User: The target is a bacterial ABM domain-containing protein.

Target sequence: MWRSDDGPILFRNTMRITDGHLEEFRDAVRRAVEFVEAHGPQLMVDVFVDEERMVAHSYQLYRDSDAIREHWQLSDPYIRGVMEHCAVESFEVHGDPDDDIRAGLRPMAEGGVPLTITGRTVGFARFV

Starting nanobody, numbered sequentially along the chain: QVQLQESGGGLVQAGGSLRLTCALSERLSGAYALGWFRQPPGKEREFVASLRWSDGSTHYTDSVKGRFTISRDNAENTLYLQMNSLKTEDTAVYYCAAKFGPFGYSAEDYNYWGQGTQVTVSS

Predicted starting complex, target first:
């Protein structure tokens, strides 16, 4: 159980899928998730698509800020591949990322994307 | 504590060469992109060159293409700018910089900066 201290960090990314790009978006996401499952640092990645609204939600759980930096470096071609078919509509961070991660996210917020960073009160994870 | 420290600036004759060095702290070895910027006398800071970590791709401002080369030594945690065929217009304070996230592409999106090194090109 975690209590407002060094616990994992959860990213929730809400993406607007580009009109006419649903198939390309699904394919790019599948390739990115397959790569990350094999090679990436995330504890969990889960992506959901609402086809009627053309919106996707990605949930990514990281052990710490080092894992986030590793993902950004390692997965860059795949991240860019997904972003060719969508735009970030909003971005939510749950936990306490370090100053480098906060700095790395700032350009997105300055570009007009709603960004929130909310600290943990309490939590745990149990995986079967 | 992110630290970048430039060196290698100085006075050089037009047509000459100079190599700038930027020592990076170990924490910066995880940066997303590294870059060189310059501030000419009485002007705003402007982009010179960048190097992306993931694929090693480089980008240059038009006025330095073919003359300047950005490179990195991963073992030494060092960024370089090789400047050849220098012109008086290249006179500026040169800064190295790093960004940690994939978002944004302008100077304002670089998160960490060195203090600068003066390059003066005399005719």
């Amino acid at each position: 159980m975690w209590r407002s201290d060094d616990g994992p960090i959860l990213f929730r990314n809400t993406m607007r899928i580009t009109d006419g790009h649903l198939e390309e978006f699904r394919d790019a996401v599948r390739r990115a998730v397959e790569f990350v499952e094999a090679h990436g640092p995330q504890l969990m990645v889960d992506v959901f698509v609402d086809e009627e609204r053309m919106v996707a939600h990605s949930y990514q759980l990281y052990r710490d800020s080092d894992a986030i930096r590793e993902h950004w470096q390692l997965s860059d071609p795949y991240i860019r591949g997904v972003m060719e078919h969508c735009a970030v509509e909003s971005f939510e961070v749950h936990g306490d990322p370090d100053d480098d991660i906060r700095a790395g996210l700032r350009p997105m917020a300055e570009g007009g994307v709603p960004l929130t960073i909310t600290g943990r009160t309490v939590g745990f994870a149990r995986f079967v | 504590q992110v630290q970048l420290q430039e060196s290698g600036g100085g006075l050089v004759q037009a047509g000459g060469s100079l190599r700038l060095t930027c020592a990076l702290s170990e924490r910066l070895s995880g940066a997303y992109a590294l870059g060189w910027f310059r501030q000419p006398p009485g002007k705003e800071r402007e982009f010179v060159a960048s190097l992306r970590w993931s694929d090693g791709s480089t980008h240059y401002t038009d006025s330095v293409k073919g003359r300047f080369t950005i490179s990195r030594d991963n073992a030494e945690n060092t960024l370089y700018l090789q400047m050849n065929s220098l012109k008086t217009e290249d006179t500026a304070v040169y800064y190295c910089a790093a960004k940690f996230g994939p978002f944004g592409y302008s100077a304002e999106d670089y998160n960490y900066w060195g203090q600068g090194t003066q390059v003066t090109v005399s005719s």

All structures and changes in binding here are computed, not measured.

Does the binder's p.Gly101Phe variant bind more or less avidly than the starting design?

Model: Less avidly, by prediction. Gly101 in CDR3 only grazes the target's Trp72 and Gly104, and with phenylalanine the binder cannot be placed reliably. A large ring may not fit this part of the loop. The starting sequence remains the working design.

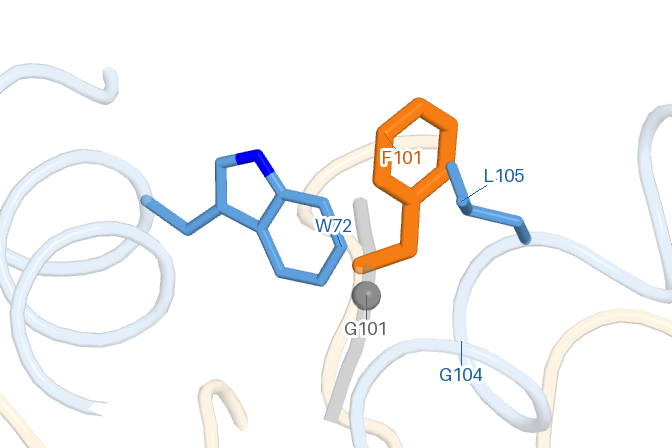
The p.Gly101Phe site, with the old residue in gray, the new one in orange, and target Trp72, Gly104 and Leu105 in blue. Each close-up shows one of several predicted models, with close polar atoms joined by dashes; the text counts only contacts that most of the models share.

User: If p.Asp109Arg is made, does binding suffer?

Model: Yes, it is predicted to suffer. Asp109 in CDR3 rests against the target's Pro107, near the similarly charged target Glu110. Reversing the charge could in principle relieve repulsion, but the arginine variant has no dependable bound structure, so contacts cannot explain the loss. Asp109 stays.

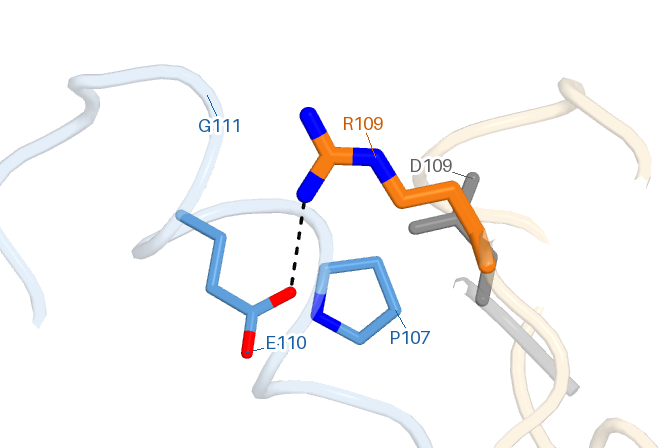
The p.Asp109Arg edit beside target Pro107, Glu110 and Gly111.

User: How does p.Ser54Gly compare with the working design?

Model: It is predicted to outperform it and is carried forward. Ser54 in CDR2 touches and hydrogen-bonds to the target's Asp76, whereas glycine merely brushes target Gln73. Meanwhile, the binder's Tyr32 gains contact with target Trp72. Glycine may let the loops settle in a way that outweighs the lost bond.

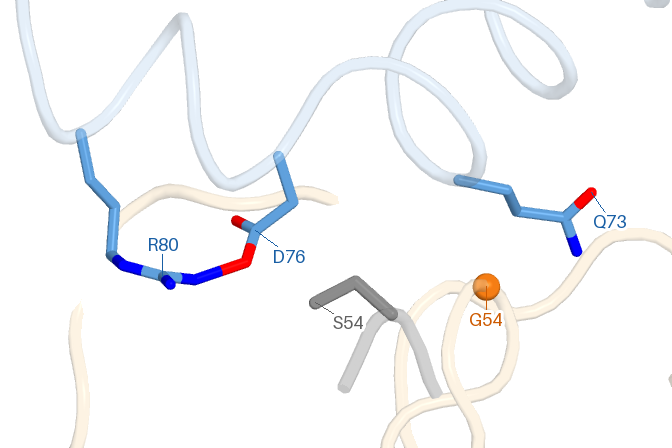
The p.Ser54Gly edit with target Gln73, Asp76 and Arg80.

User: If we make p.Phe103Trp, do we lose affinity?

Model: No, predicted affinity rises. Phe103 in CDR3 lies against the target's Leu105 and Met108. Tryptophan keeps those partners and also reaches target Trp72 in a helix and Phe91 in a strand. Its larger ring probably fills this hydrophobic site more completely. The edit joins the working design.

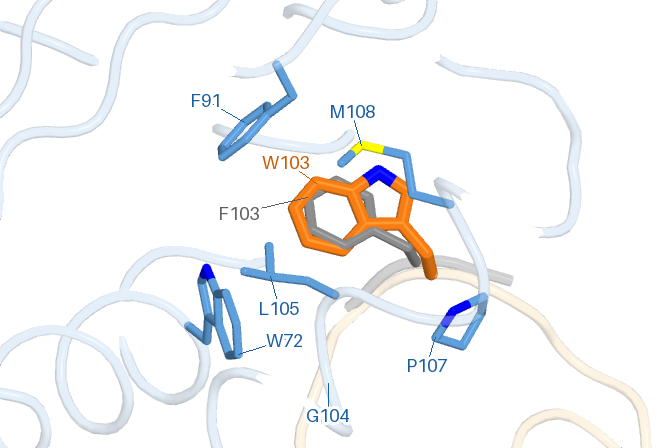
The p.Phe103Trp edit among target Trp72, Phe91, Leu105 and Met108.

User: Does p.Trp53Leu make binding tighter or weaker?

Model: Tighter, in the prediction, so leucine is kept. Trp53 in CDR2 leans on the target's Gln73, which leucine hardly reaches. Reduced contact does not itself explain the gain, though a bulky ring may be awkward beside this polar residue.

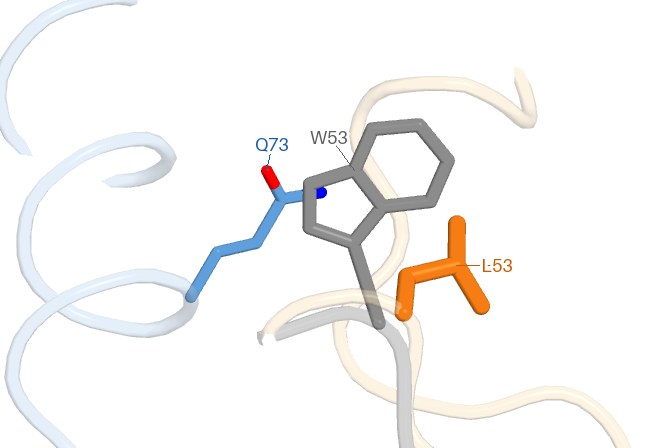
The p.Trp53Leu edit next to target Gln73.

User: Would p.Asn111Gln hurt binding?

Model: No, binding is expected to hold steady. At this CDR3 position, both asparagine and glutamine touch the target's Ala103 and hydrogen-bond to its backbone. The longer amide appears to do the same job, and the working design retains Asn111.

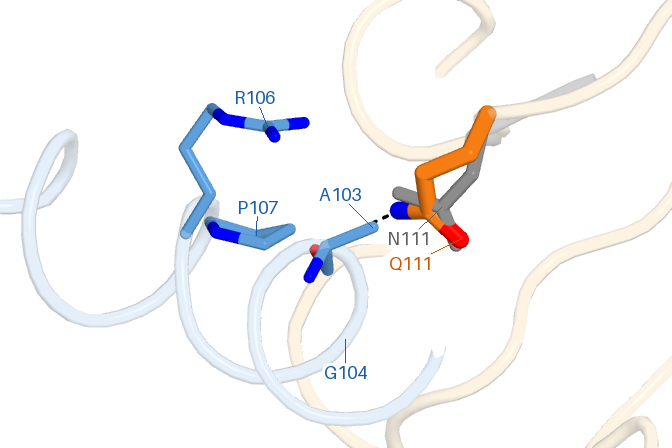
The p.Asn111Gln edit with target Ala103, Gly104, Arg106 and Pro107.

User: Evaluate p.Phe100Leu + p.Pro102Gly against the working design.

Model: The pair is predicted to underperform it by a wide margin. In CDR3, Phe100 sits against the target's Arg69 and Asp100, and Pro102 against its Trp72. After the edits, no trustworthy binding arrangement emerges. Losing an aromatic face and loosening the loop could both matter, but this step cannot separate them. Neither edit is kept.

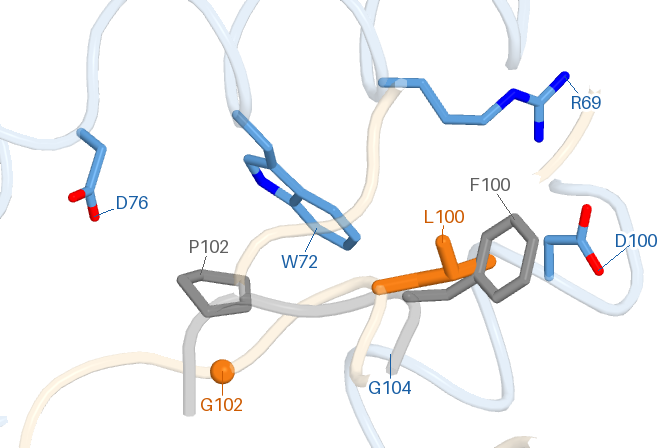
The p.Phe100Leu + p.Pro102Gly edits with target Arg69, Trp72, Asp76, Asp100 and Gly104.

User: Does p.Ser106Gly cost us affinity?

Model: No, computed affinity is about the same. Neither serine nor glycine at this CDR3 position makes lasting contact with the target. A hydrogen bond between binder Tyr32 and target Arg80 disappears, apparently at little cost. Ser106 stays.

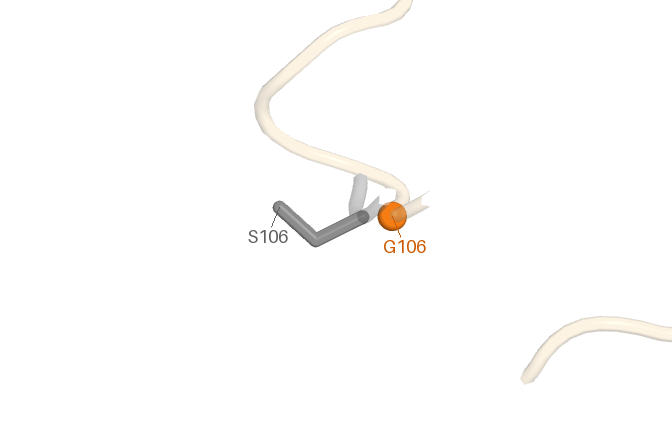
The p.Ser106Gly edit, with no target residue near enough to draw.

User: Does p.Leu28Phe + p.Asn111Gln bind more or less avidly than the working design?

Model: More avidly, by prediction, and both edits are carried forward. Position 28 in CDR1 has no persistent target contact before or after, while Gln111 preserves asparagine's contact and backbone hydrogen bond with target Ala103. Since p.Asn111Gln alone is about neutral, the gain probably comes from Phe28 or from the combination. The contacts do not show why.

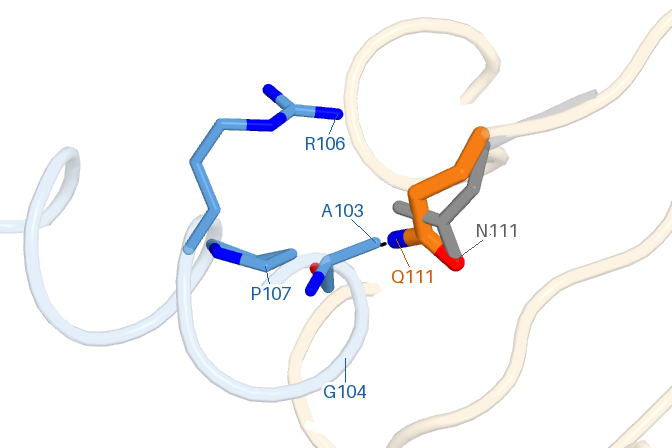
The p.Asn111Gln edit of this pair, with target Ala103, Gly104, Arg106 and Pro107.

User: If p.Pro102Glu is made, does binding suffer?

Model: Yes, predicted binding suffers badly. Proline's contact with the target's Trp72 is lost, and glutamate instead meets target Ile79 and lies near Asp76. Charge repulsion and the loss of a rigid ring in CDR3 are plausible causes. A new hydrogen bond from binder Tyr105 to target Arg80 does not compensate, so Pro102 stays.

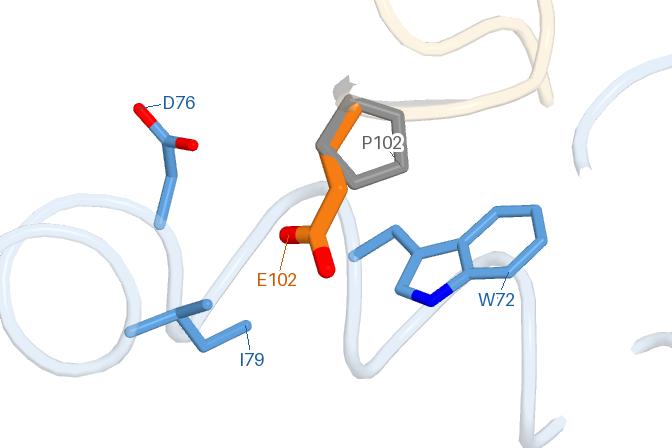
The p.Pro102Glu edit with target Trp72, Asp76 and Ile79.

User: How does p.Asp109Glu fare against the working design?

Model: It is expected to underperform it and is dropped. Glutamate retains both the negative charge and the contact with target Pro107, so the contacts leave the loss unexplained. The extra length may suit the loop less well.

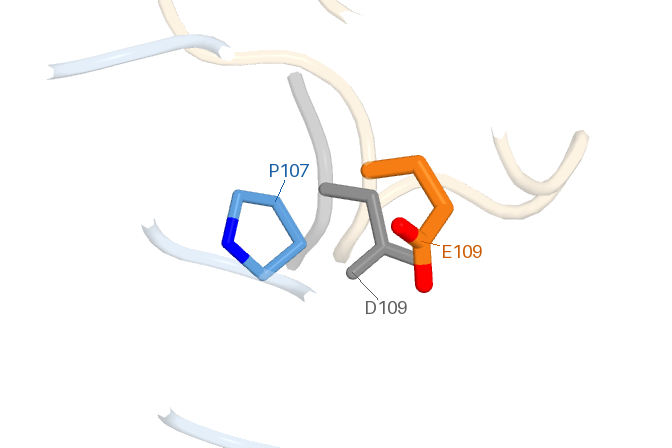
The p.Asp109Glu edit beside target Pro107.

User: If we make p.Asp109Leu, do we lose affinity?

Model: Yes, modelled affinity falls, although leucine still rests on the target's Pro107. With arginine, glutamate and leucine all faring worse, neither charge nor hydrophobic contact alone accounts for the pattern. Aspartate's short, polar shape may be what fits, and it stays.

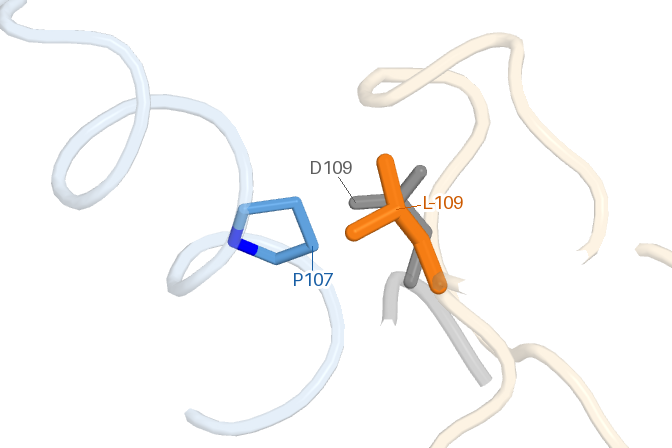
The p.Asp109Leu edit beside target Pro107.

User: Is binding stronger or weaker with p.Gly101Thr?

Model: Weaker, according to the prediction. Where glycine only skims the surface, threonine presses against the target's Trp72, Gly104 and Leu105 and hydrogen-bonds to the Gly104 backbone. Binder Gln111 gains contact with target Gly104 but loses its bond to the Ala103 backbone, and binder Asp109 leaves target Pro107. Together with the phenylalanine result, this suggests that a side chain here disturbs the seating of CDR3. Gly101 stays.

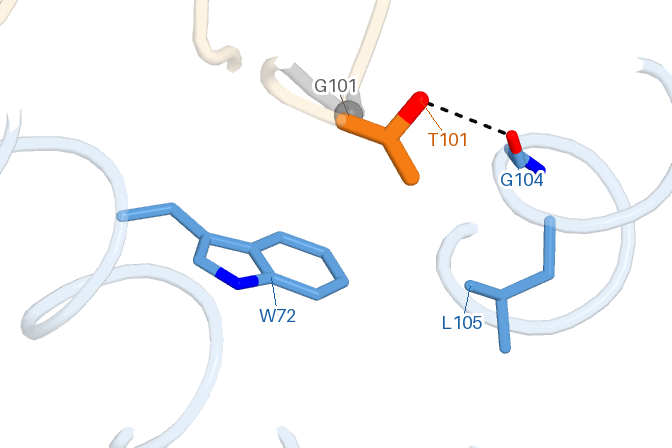
The p.Gly101Thr edit with target Trp72, Gly104 and Leu105.

User: Would binding suffer with p.Gly30Asp?

Model: Yes, it is predicted to weaken. Gly30 in CDR1 lightly touches the target's Arg69 and Gln73. Aspartate instead brings a negative charge near target Asp66, which probably repels it. The edit is not kept.

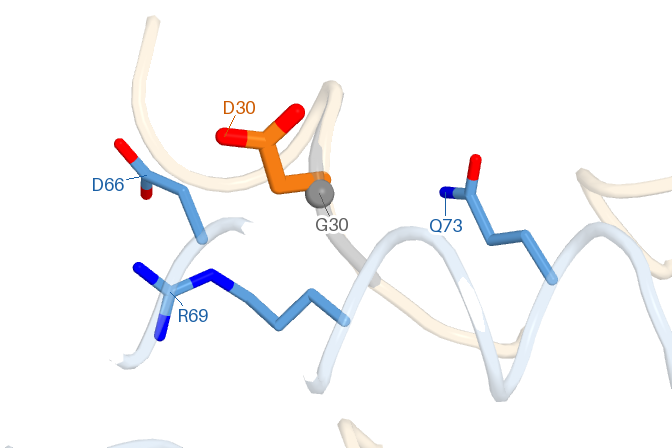
The p.Gly30Asp edit with target Asp66, Arg69 and Gln73.

User: Evaluate p.Tyr110Lys against the working design.

Model: It is predicted to underperform it. The binder's Tyr110 in CDR3 makes only glancing contact with target Arg106, and lysine holds no stable contact. So small a change explains little, though the ring may help support the loop. Tyr110 stays.

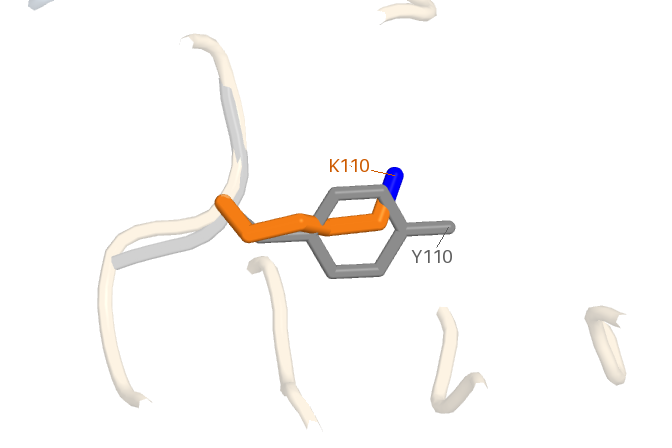
The p.Tyr110Lys edit, with no target residue close enough to show.

User: Which design is best overall, and what does this target want from a binder?

Model: The best carries p.Leu28Phe + p.Trp53Leu + p.Ser54Gly + p.Phe103Trp + p.Asn111Gln. It is predicted to bind far better than the starting design, with a confidently modelled interface.

Its sequence: QVQLQESGGGLVQAGGSLRLTCALSERFSGAYALGWFRQPPGKEREFVASLRLGDGSTHYTDSVKGRFTISRDNAENTLYLQMNSLKTEDTAVYYCAAKFGPWGYSAEDYQYWGQGTQVTVSS

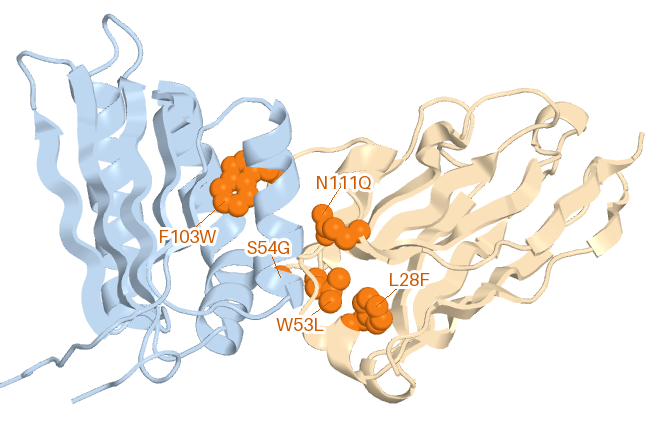
The whole final complex, with the target in pale blue, the binder in pale orange and the side chains that differ from the start as orange spheres.

The predictions favor a CDR3 with a large aromatic at position 103, where tryptophan reaches the target's Trp72, Phe91, Leu105 and Met108. Beside it, they favor glycine at 101 and a rigid proline at 102 against target Trp72. Binder Phe100 covers target Arg69 and Asp100, though its own contribution is not isolated.

Polar contacts surround this core. The binder's Arg27 forms a salt bridge with target Asp100, and its Tyr112 hydrogen-bonds to the same residue. Binder Ser29 and Ala31 bond through their backbones to target Gln73. Target Asp76 takes a hydrogen bond from binder Tyr32 and a salt bridge from binder Arg52, although that arginine lies near the target's positive Arg80. Either amide at binder position 111 reaches the backbone of target Ala103.

Elsewhere on the binder, the predictions favor the smaller Leu53 and Gly54, aspartate at 109, tyrosine at 110, and Phe28 in company with Gln111. They disfavor acidic side chains near the target's Asp66 or Asp76, and added bulk at binder position 101, even when it creates new contacts.